A lysine stands among greasy neighbours on the surface examined here. Its long chain can lie against a binder's hydrophobic side chains, while its charged end still calls for a negative partner. The target that carries it is a RidA family protein, from a family known for clearing reactive enamine and imine intermediates, and the sequence used may be only one domain of it. The binder is a small protein of 64 residues built from three helices.

Target sequence: MERKPILDAKTIGPYSPAQKVGNFLFVSGQIGLNPTTGVLENKDIETETKQTLVNLLAILNSAGYDSGDVISTTVYLKDIGDFAAMNAVYASFFQQGNYPTRATVQVAALPKDARVEISAIAYRQHKR

Starting binder sequence: SRAYRRELERAAEELIARYDALEGPSEEERRRARRFIYDVLRFFRSLGVSPEEAARTVAAILFP

Structure prediction before any mutation:
């Protein structure tokens, strides 16, 4: 029975994967958990960043948004030395000329000992 | 390469067919799954990710 493909932003317990307010979508920080295994895809920072962005995309798509609608991100890194590798994957996720605003910061720790967490705000003026 | 793109397209078609074979999803869920499949594959194409890894990553989301 776990064959639903789309995450619903309204069904999570005391916090939501996303909240829609007018045309804005606020997406909770994602880490690189594989949804089937429940563990991080943490072979390296590139793999972990790919999974994080796929998880973010799943939430965006479930709400009717896509990566082109993202206007702002915050990237949390366990180690700022991972910036260049994270950034290369991140740049491939968005289209040049339409990058969201961004802050990238090093943090003391992330959930499940993740190396990267990414939160996002998306905006879509009218539904498609 | 052309071969690479064809393999990605084949992977997308297989994932779509597998998802469409499910009895539970609504028409809206089917449309969103299709869009999700193509969005992930576009992302992975820009990174040169193998079609097999791309399909596995999508499947982990769609068929947990």
């Amino acid at each position: 029975m776990e064959r639903k493909p789309i995450l619903d932003a309204k069904t999570i317990g005391p916090y939501s994967p996303a909240q829609k307010v007018g045309n804005f979508l606020f997406v909770s920080g994602q880490i690189g958990l594989n949804p089937t295994t429940g563990v991080l895809e943490n072979k390296d920072i590139e793999t972990e960043t790919k999974q994080t962005l796929v998880n973010l995309l799943a939430i965006l798509n479930s709400a009717g948004y896509d990566s082109g609608d993202v206007i702002s991100t915050t990237v949390y890194l366990k180690d700022i030395g991972d910036f260049a590798a994270m950034n290369a994957v991140y740049a491939s996720f968005f289209q040049q000329g339409n990058y969201p605003t961004r802050a990238t910061v090093q943090v003391a720790a992330l959930p499940k000992d993740a190396r990267v967490e990414i939160s996002a705000i998306a905006y879509r003026q009218h539904k498609r | 390469s052309r071969a690479y793109r064809r393999e990605l397209e084949r992977a997308a078609e297989e994932l779509i067919a597998r998802y469409d074979a499910l009895e539970g999803p609504s028409e809206e869920e089917r449309r969103r799954a299709r869009r999700f499949i193509y969005d992930v594959l576009r992302f992975f194409r820009s990174l040169g990710v193998s079609p097999e890894e791309a399909a596995r990553t999508v499947a982990a989301i769609l068929f947990p």

The lysine is K50 of the target. It begins a helical stretch that also presents L53, V54, L57, A58, N61 and S62. The helical residues V89, S92 and F93 flank one end. Around the other parts lie loops holding N34, P35 and T36, then G64, Y65 and D66, with R124 close by.

The starting binder covers this surface mainly with its second helix. Binder F43 reaches K50, L53, V54, V89, S92 and F93, and binder F44 and L47 also lie along K50. Binder F36 covers L57, A58 and N61, while binder V40 meets V54. At the polar end, binder R32 hydrogen-bonds to the backbone of S62, and binder R35 forms a salt bridge with D66. Helix 3 adds E53, which pairs with K50, as well as T57, A60 and I61.

Everything said here about structure or binding is a computed prediction, not a measurement. Each mutant is compared with the reference, meaning the best design up to that point, and a change is carried forward only when the mutant becomes the new reference.

The first mutant carried F43→L, in the middle of binder helix 2. It was predicted to diminish binding sharply, and the reference stayed as it was. F43 had touched six target residues, from K50 to F93, whereas the model could not place L43 reliably. Leucine is greasy but has no aromatic ring, which may leave this broad contact poorly filled.

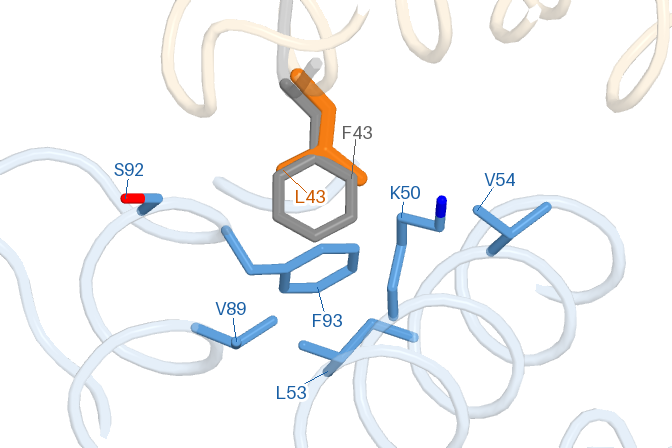
F43→L on the binder, with the old side chain in gray, the new one in orange and target residues K50, L53, V54, V89, S92 and F93 in blue. Only one of the repeated predictions is pictured each time, with dashes for its possible hydrogen bonds; the text counts only contacts that most of the models share.

Next door, the change was F44→K. This too was predicted to weaken binding greatly, so F44 was kept. The phenylalanine had rested against K50 and V54 of the target; for the lysine, no dependable placement emerged. A likely reason is charge, since K44 would bring a second positive group towards K50.

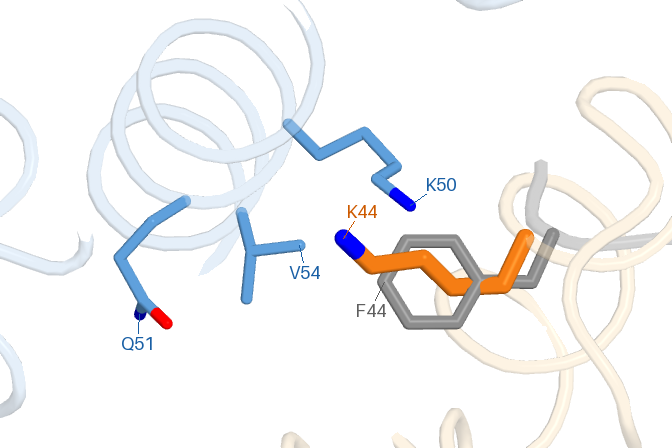
F44→K laid onto the pose of the earlier design, with target residues K50, Q51 and V54.

V49→P altered the loop between binder helices 2 and 3. Predicted binding was diminished, plainly though not drastically, and the reference was unchanged. V49 had touched K50, and the model offered no firm position for P49. Proline's rigid ring may not suit the path of this loop.

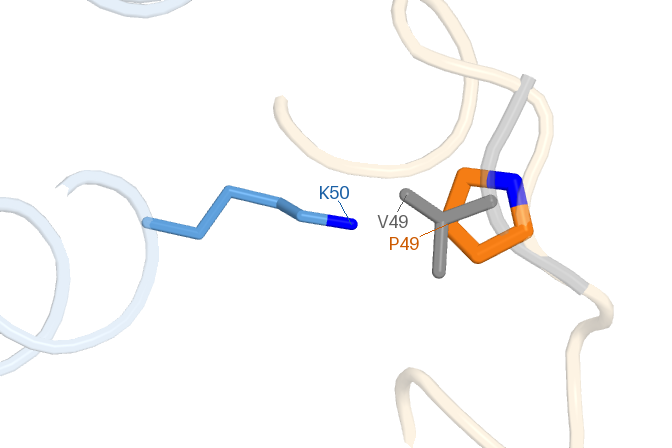
V49→P in the binder loop, beside target residue K50.

The change A60→W came on helix 3, at the edge facing the target's 34–36 loop. This mutant was predicted to boost binding and became the new reference. A60 had touched only P35, while its backbone hydrogen-bonded to T36. W60 kept that backbone bond and spread over N34, P35, T36 and E41. The larger aromatic surface probably accounts for the wider contact.

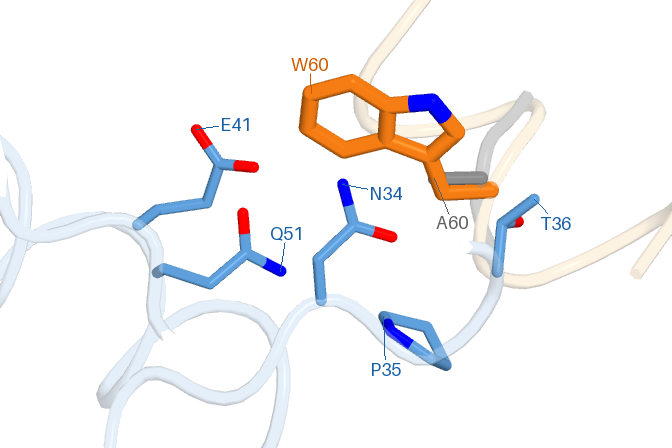
A60→W on binder helix 3, with target residues N34, P35, T36, E41 and Q51.

With W60 in place, R32→H was tried near the start of helix 2. The prediction was a severe loss of binding, and R32 remained in the reference. The arginine side chain had hydrogen-bonded to the backbone of S62 and lain against the same residue. H32 had no trustworthy pose. Histidine can also form hydrogen bonds, so the old contacts alone do not explain so large a drop.

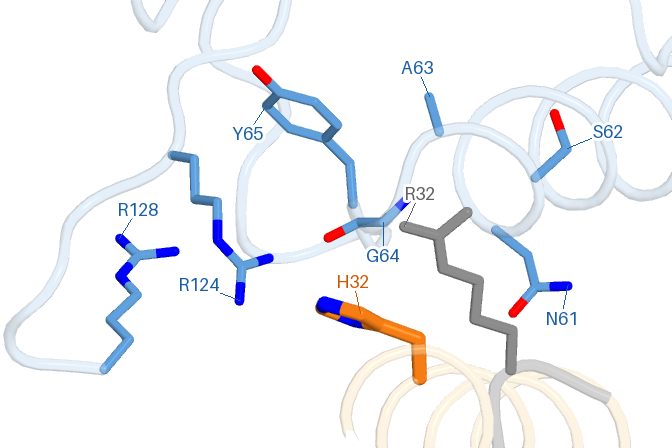
R32→H near target residues N61, S62, A63, G64, Y65, R124 and R128.

On helix 3, T57→H replaced a small side chain facing V54 of the target. Binding was again predicted to fall steeply, and the change was dropped. T57 had made a modest contact with V54, but H57 could not be placed with confidence. The bulkier ring may simply be too large for the space beside that valine.

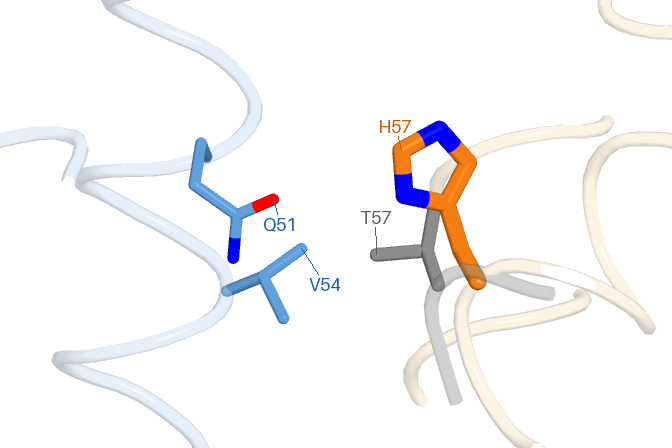
T57→H on binder helix 3, with target residues Q51 and V54.

R35→N exchanged a long, charged side chain for a short, neutral one. The mutant was predicted to bind less well than the reference, which therefore kept R35. That arginine had touched D66 and formed a salt bridge with it, despite having the like-charged R124 nearby. N35 made only faint contact with N61. Without a positive charge, it could not replace the pairing with D66, a plausible cause of the loss.

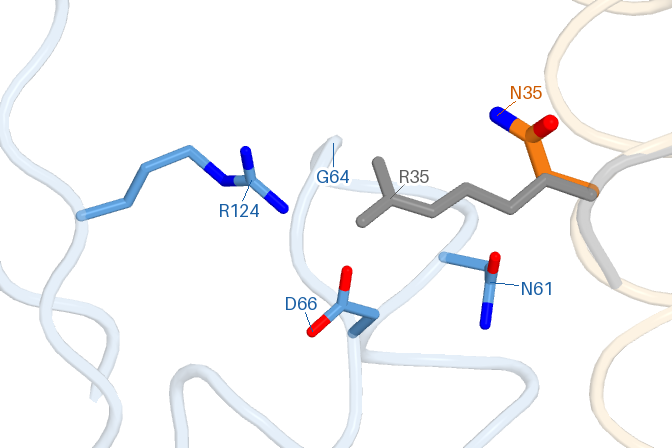
R35→N on binder helix 2, with target residues N61, G64, D66 and R124.

Position 43 was then revisited with F43→T. The computed effect was a heavy loss of binding, and F43 stayed. Its contacts with K50, L53, V54, V89, S92 and F93 gave way to a side chain with no reliable position. Threonine is smaller than phenylalanine and partly polar, so it probably covers this greasy surface poorly.

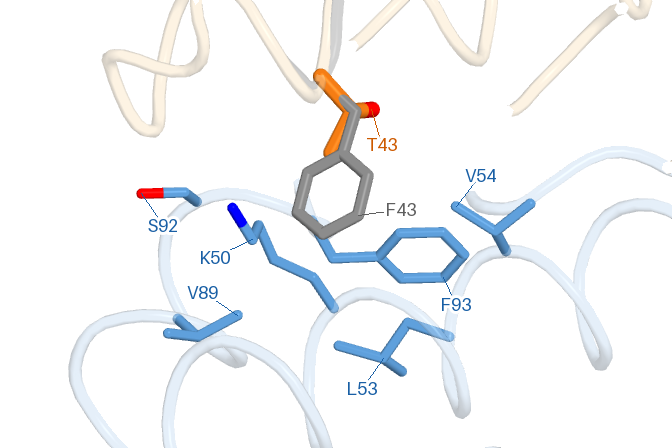
F43→T laid onto the pose of the earlier design, with target residues K50, L53, V54, V89, S92 and F93.

D39→R reversed the charge of a helix 2 residue that met L57 of the target. The mutant was predicted to bind far less well, and D39 was retained. For R39, the model settled on no convincing arrangement. Arginine is both longer than aspartate and opposite in charge; either difference could be at fault, and this test cannot separate them.

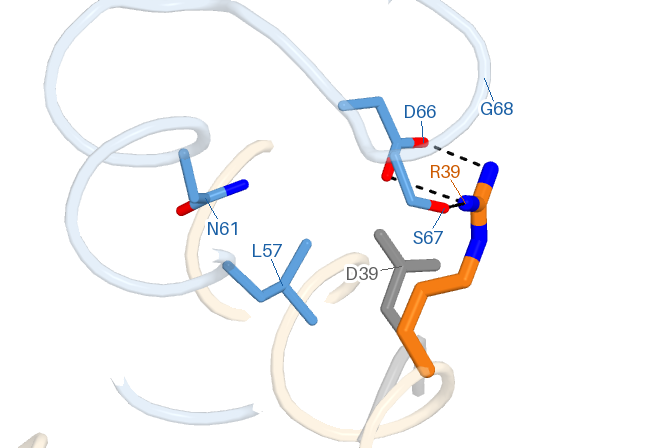
D39→R on binder helix 2, with target residues L57, N61, D66, S67 and G68.

A triple mutant combined R32→H, S46→A and I61→H, returning histidine to position 32 in new company. It was predicted to boost binding greatly, and all three changes entered the reference. H32 now hydrogen-bonded to the backbones of N61 and S62 and also touched G64. A46, like S46 before it, only grazed S92. I61 had lain against P35, V54 and A58; H61 met P35, N55 and A58 and hydrogen-bonded to N55. Elsewhere, W60 gained contact with Q51, and R35 shifted its contact from D66 to N61. The new polar contacts may have helped, but the gain belongs to the set and cannot be assigned to one member.

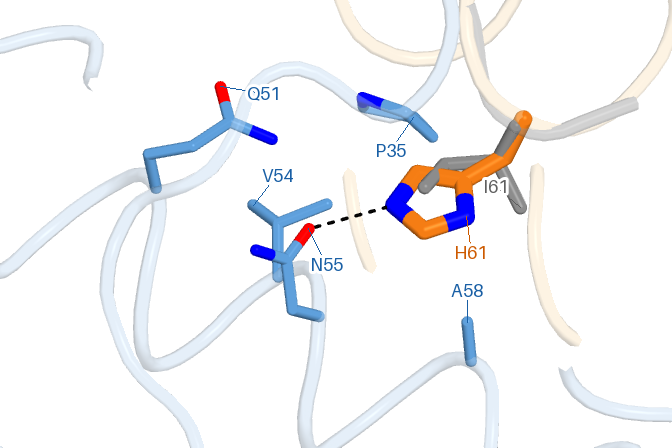
I61→H from the triple mutant, with target residues P35, Q51, V54, N55 and A58.

E53→P removed the helix 3 glutamate facing K50. Predicted binding was diminished, and the reference kept E53. The glutamate had held a salt bridge with K50, while P53 made no lasting contact with the target, although A46 now rested on S92. The loss fits the removal of a negative charge from beside the lysine.

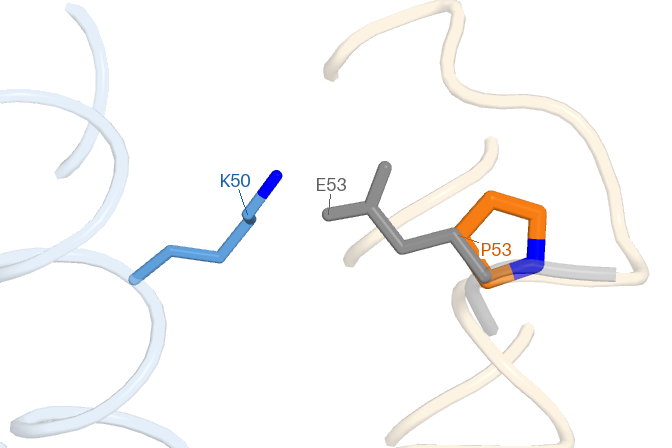
E53→P on binder helix 3, with target residue K50.

The tryptophan was the next residue altered, by W60→P. This was predicted to damage binding badly, so W60 was kept. The side chain had covered N34, P35, T36, E41 and Q51, with a backbone hydrogen bond to T36. P60 retained only the contact with P35. Besides being smaller, proline is rigid and fits poorly within a helix, which may have added to the harm.

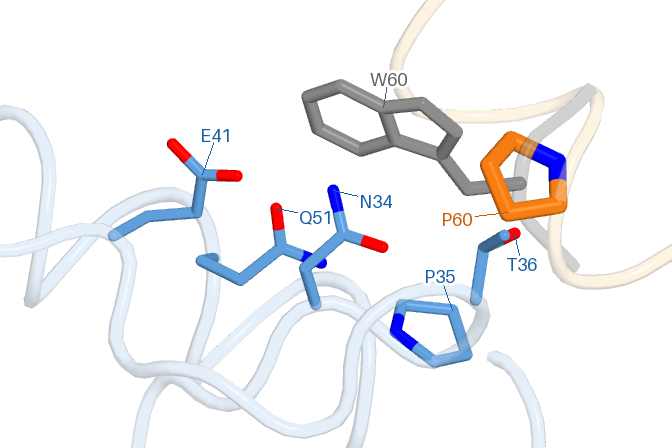
W60→P on binder helix 3, with target residues N34, P35, T36, E41 and Q51.

E7→G lay on helix 1, away from the interface. The mutant was predicted to boost binding and became the new reference, with G7 carried forward. Neither E7 nor G7 had a steady contact with the target, so the contacts offer no explanation for the gain.

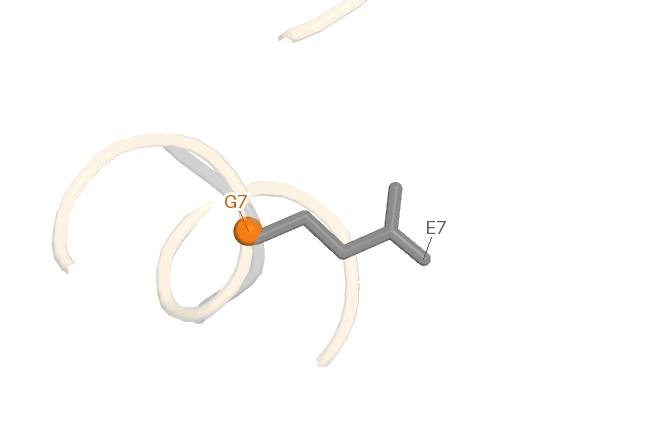
E7→G on binder helix 1, where no target residue is close enough to be drawn.

Also on helix 1, I16→V trimmed a greasy side chain slightly. Predicted binding was essentially unchanged, and the reference kept I16. Neither version touched the target. The close approach of R35 to the like-charged R124 was no longer present, yet this brought no clear benefit.

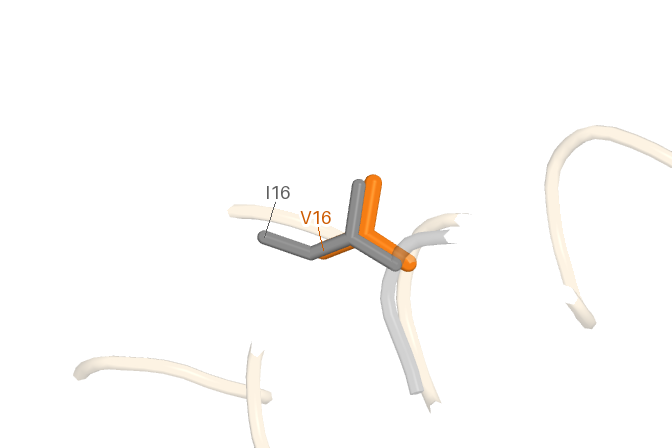
I16→V on binder helix 1, with no target residue close enough to be drawn.

F43→H put a polar ring in place of the central phenylalanine. It was predicted to diminish binding severely, and F43 was retained. The phenylalanine's contacts from K50 through F93 were replaced by a histidine without a dependable pose. H43 keeps an aromatic ring, but a smaller and more polar one, which suggests that the ring alone is not enough here.

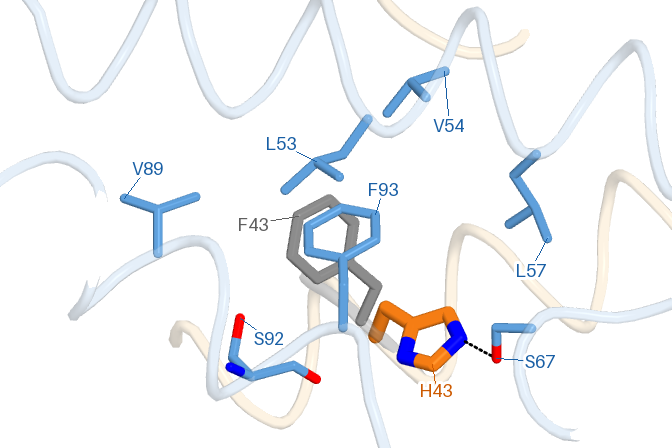
F43→H on binder helix 2, with target residues L53, V54, L57, S67, V89, S92 and F93.

Another triple mutant joined R5→E, F44→E and W60→A. Overall, it was predicted to bind about as well as the reference, and none of the changes was adopted. R5 and E5 were both clear of the target. F44 had touched K50 and V54; E44 instead met K50 through a salt bridge, while E53 lost its own pairing with that lysine. A60 kept contact with P35 and the backbone hydrogen bond to T36, but gave up the rest of the tryptophan's reach. E44's opposite charge may have offset some losses, though the set does not show what each change did alone.

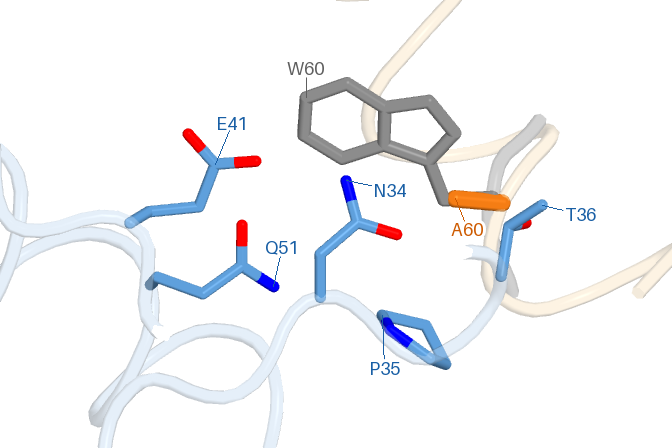
W60→A from the triple mutant with R5→E and F44→E, with target residues N34, P35, T36, E41 and Q51.

W60→A was then tested by itself. Predicted binding held level, with no clear gain or loss, and W60 stayed in the reference. A60 touched only P35, having lost the contacts with N34, T36, E41 and Q51 as well as the backbone bond to T36. In this later reference, then, the tryptophan's extra contacts appear to count for little, and the contacts do not show why.

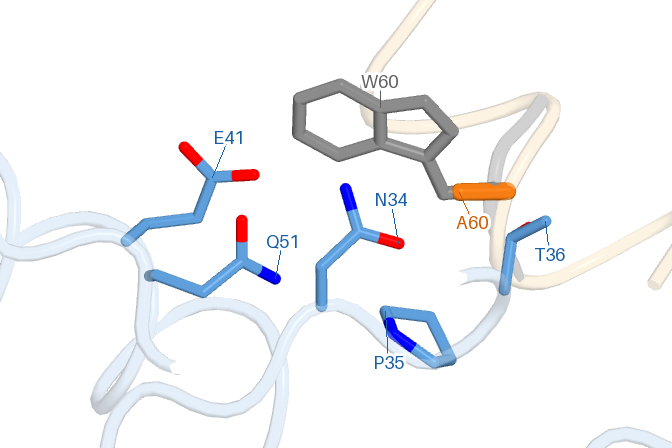
W60→A as a single change, with target residues N34, P35, T36, E41 and Q51.

H61→T tested the histidine that faced N55. The mutant was predicted to bind about equally well, and H61 remained. The histidine had touched P35, N55 and A58 and hydrogen-bonded to N55. T61 lost that bond and made only light contact with P35, V54 and A58. The hydrogen bond therefore seems to add little by itself in this setting.

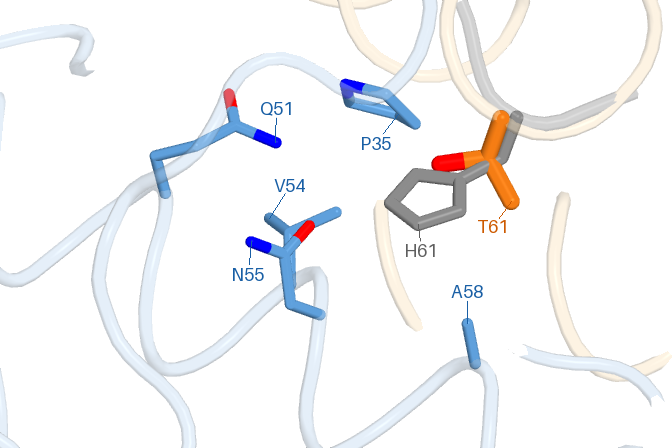
H61→T on binder helix 3, with target residues P35, Q51, V54, N55 and A58.

V40→F enlarged a small greasy side chain next to V54 of the target. Binding was predicted to fall sharply, and V40 was kept. The valine had rested neatly against V54, but the model found no credible position for F40. Both residues are hydrophobic, so excess size is the likelier problem.

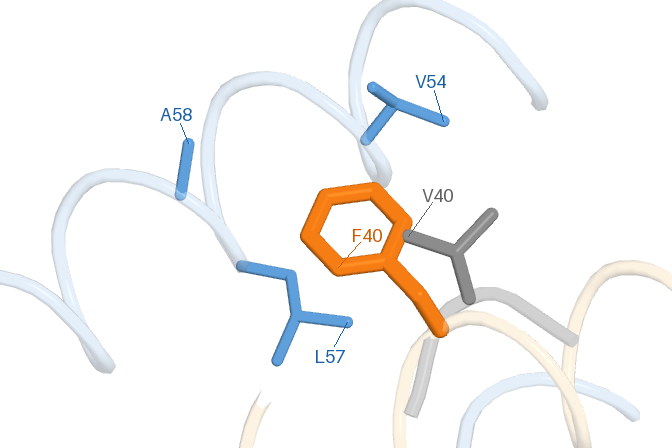
V40→F on binder helix 2, with target residues V54, L57 and A58.

The overall best was therefore the mutant that brought in E7→G, which also carried A60→W, R32→H, S46→A and I61→H. It was predicted to bind far better than the starting design, and the model placed its interface with confidence.

Final binder sequence: SRAYRRGLERAAEELIARYDALEGPSEEERRHARRFIYDVLRFFRALGVSPEEAARTVAWHLFP

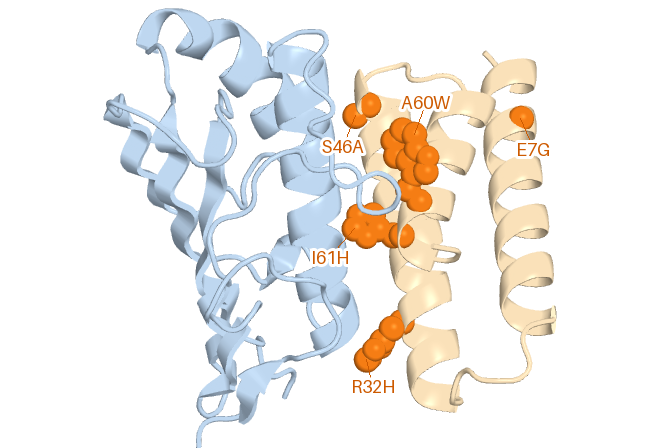
The whole final complex, with the target in pale blue, the binder in pale orange and the side chains that differ from the start shown as orange spheres.

Taken together, the predictions favor a binder whose second helix lays a greasy strip along the target's K50–N61 stretch. Position 43 is the clearest requirement: it favors phenylalanine, spanning K50, L53, V54, V89, S92 and F93. Leucine, threonine and histidine all failed there in the model, so neither grease without a ring nor a ring with more polarity was enough.

Around V54, the fit appears tight. Small side chains are favored at 40 and 57, where valine and threonine outperformed phenylalanine and histidine respectively. F36 and L47 extend the greasy contact, but neither was varied, so their importance remains untested.

K50 favors greasy cover together with a negative partner. E53 supplies the charge, and replacing it with proline was predicted to hurt. At 44, phenylalanine is a sound choice and lysine is to be avoided. Glutamate may be tolerated, but it was seen only alongside other changes.

At the polar end, the predictions favor aspartate over arginine at 39 and arginine over asparagine at 35. In the final model, D39 hydrogen-bonds to N61, and R35 to the backbone of G64 rather than pairing with D66. Histidine at 32 depends on its setting: it was predicted to be harmful alone, yet formed part of a much stronger combination.

Near P35, position 60 accepts tryptophan or alanine in the later design, though tryptophan helped the starting one; proline is best avoided there. Position 61 accepts histidine or threonine about equally. Proline also looks unwelcome at 49 and 53. Away from the interface, glycine at 7 was favored for reasons the contacts do not reveal, a reminder that a useful change need not touch the target.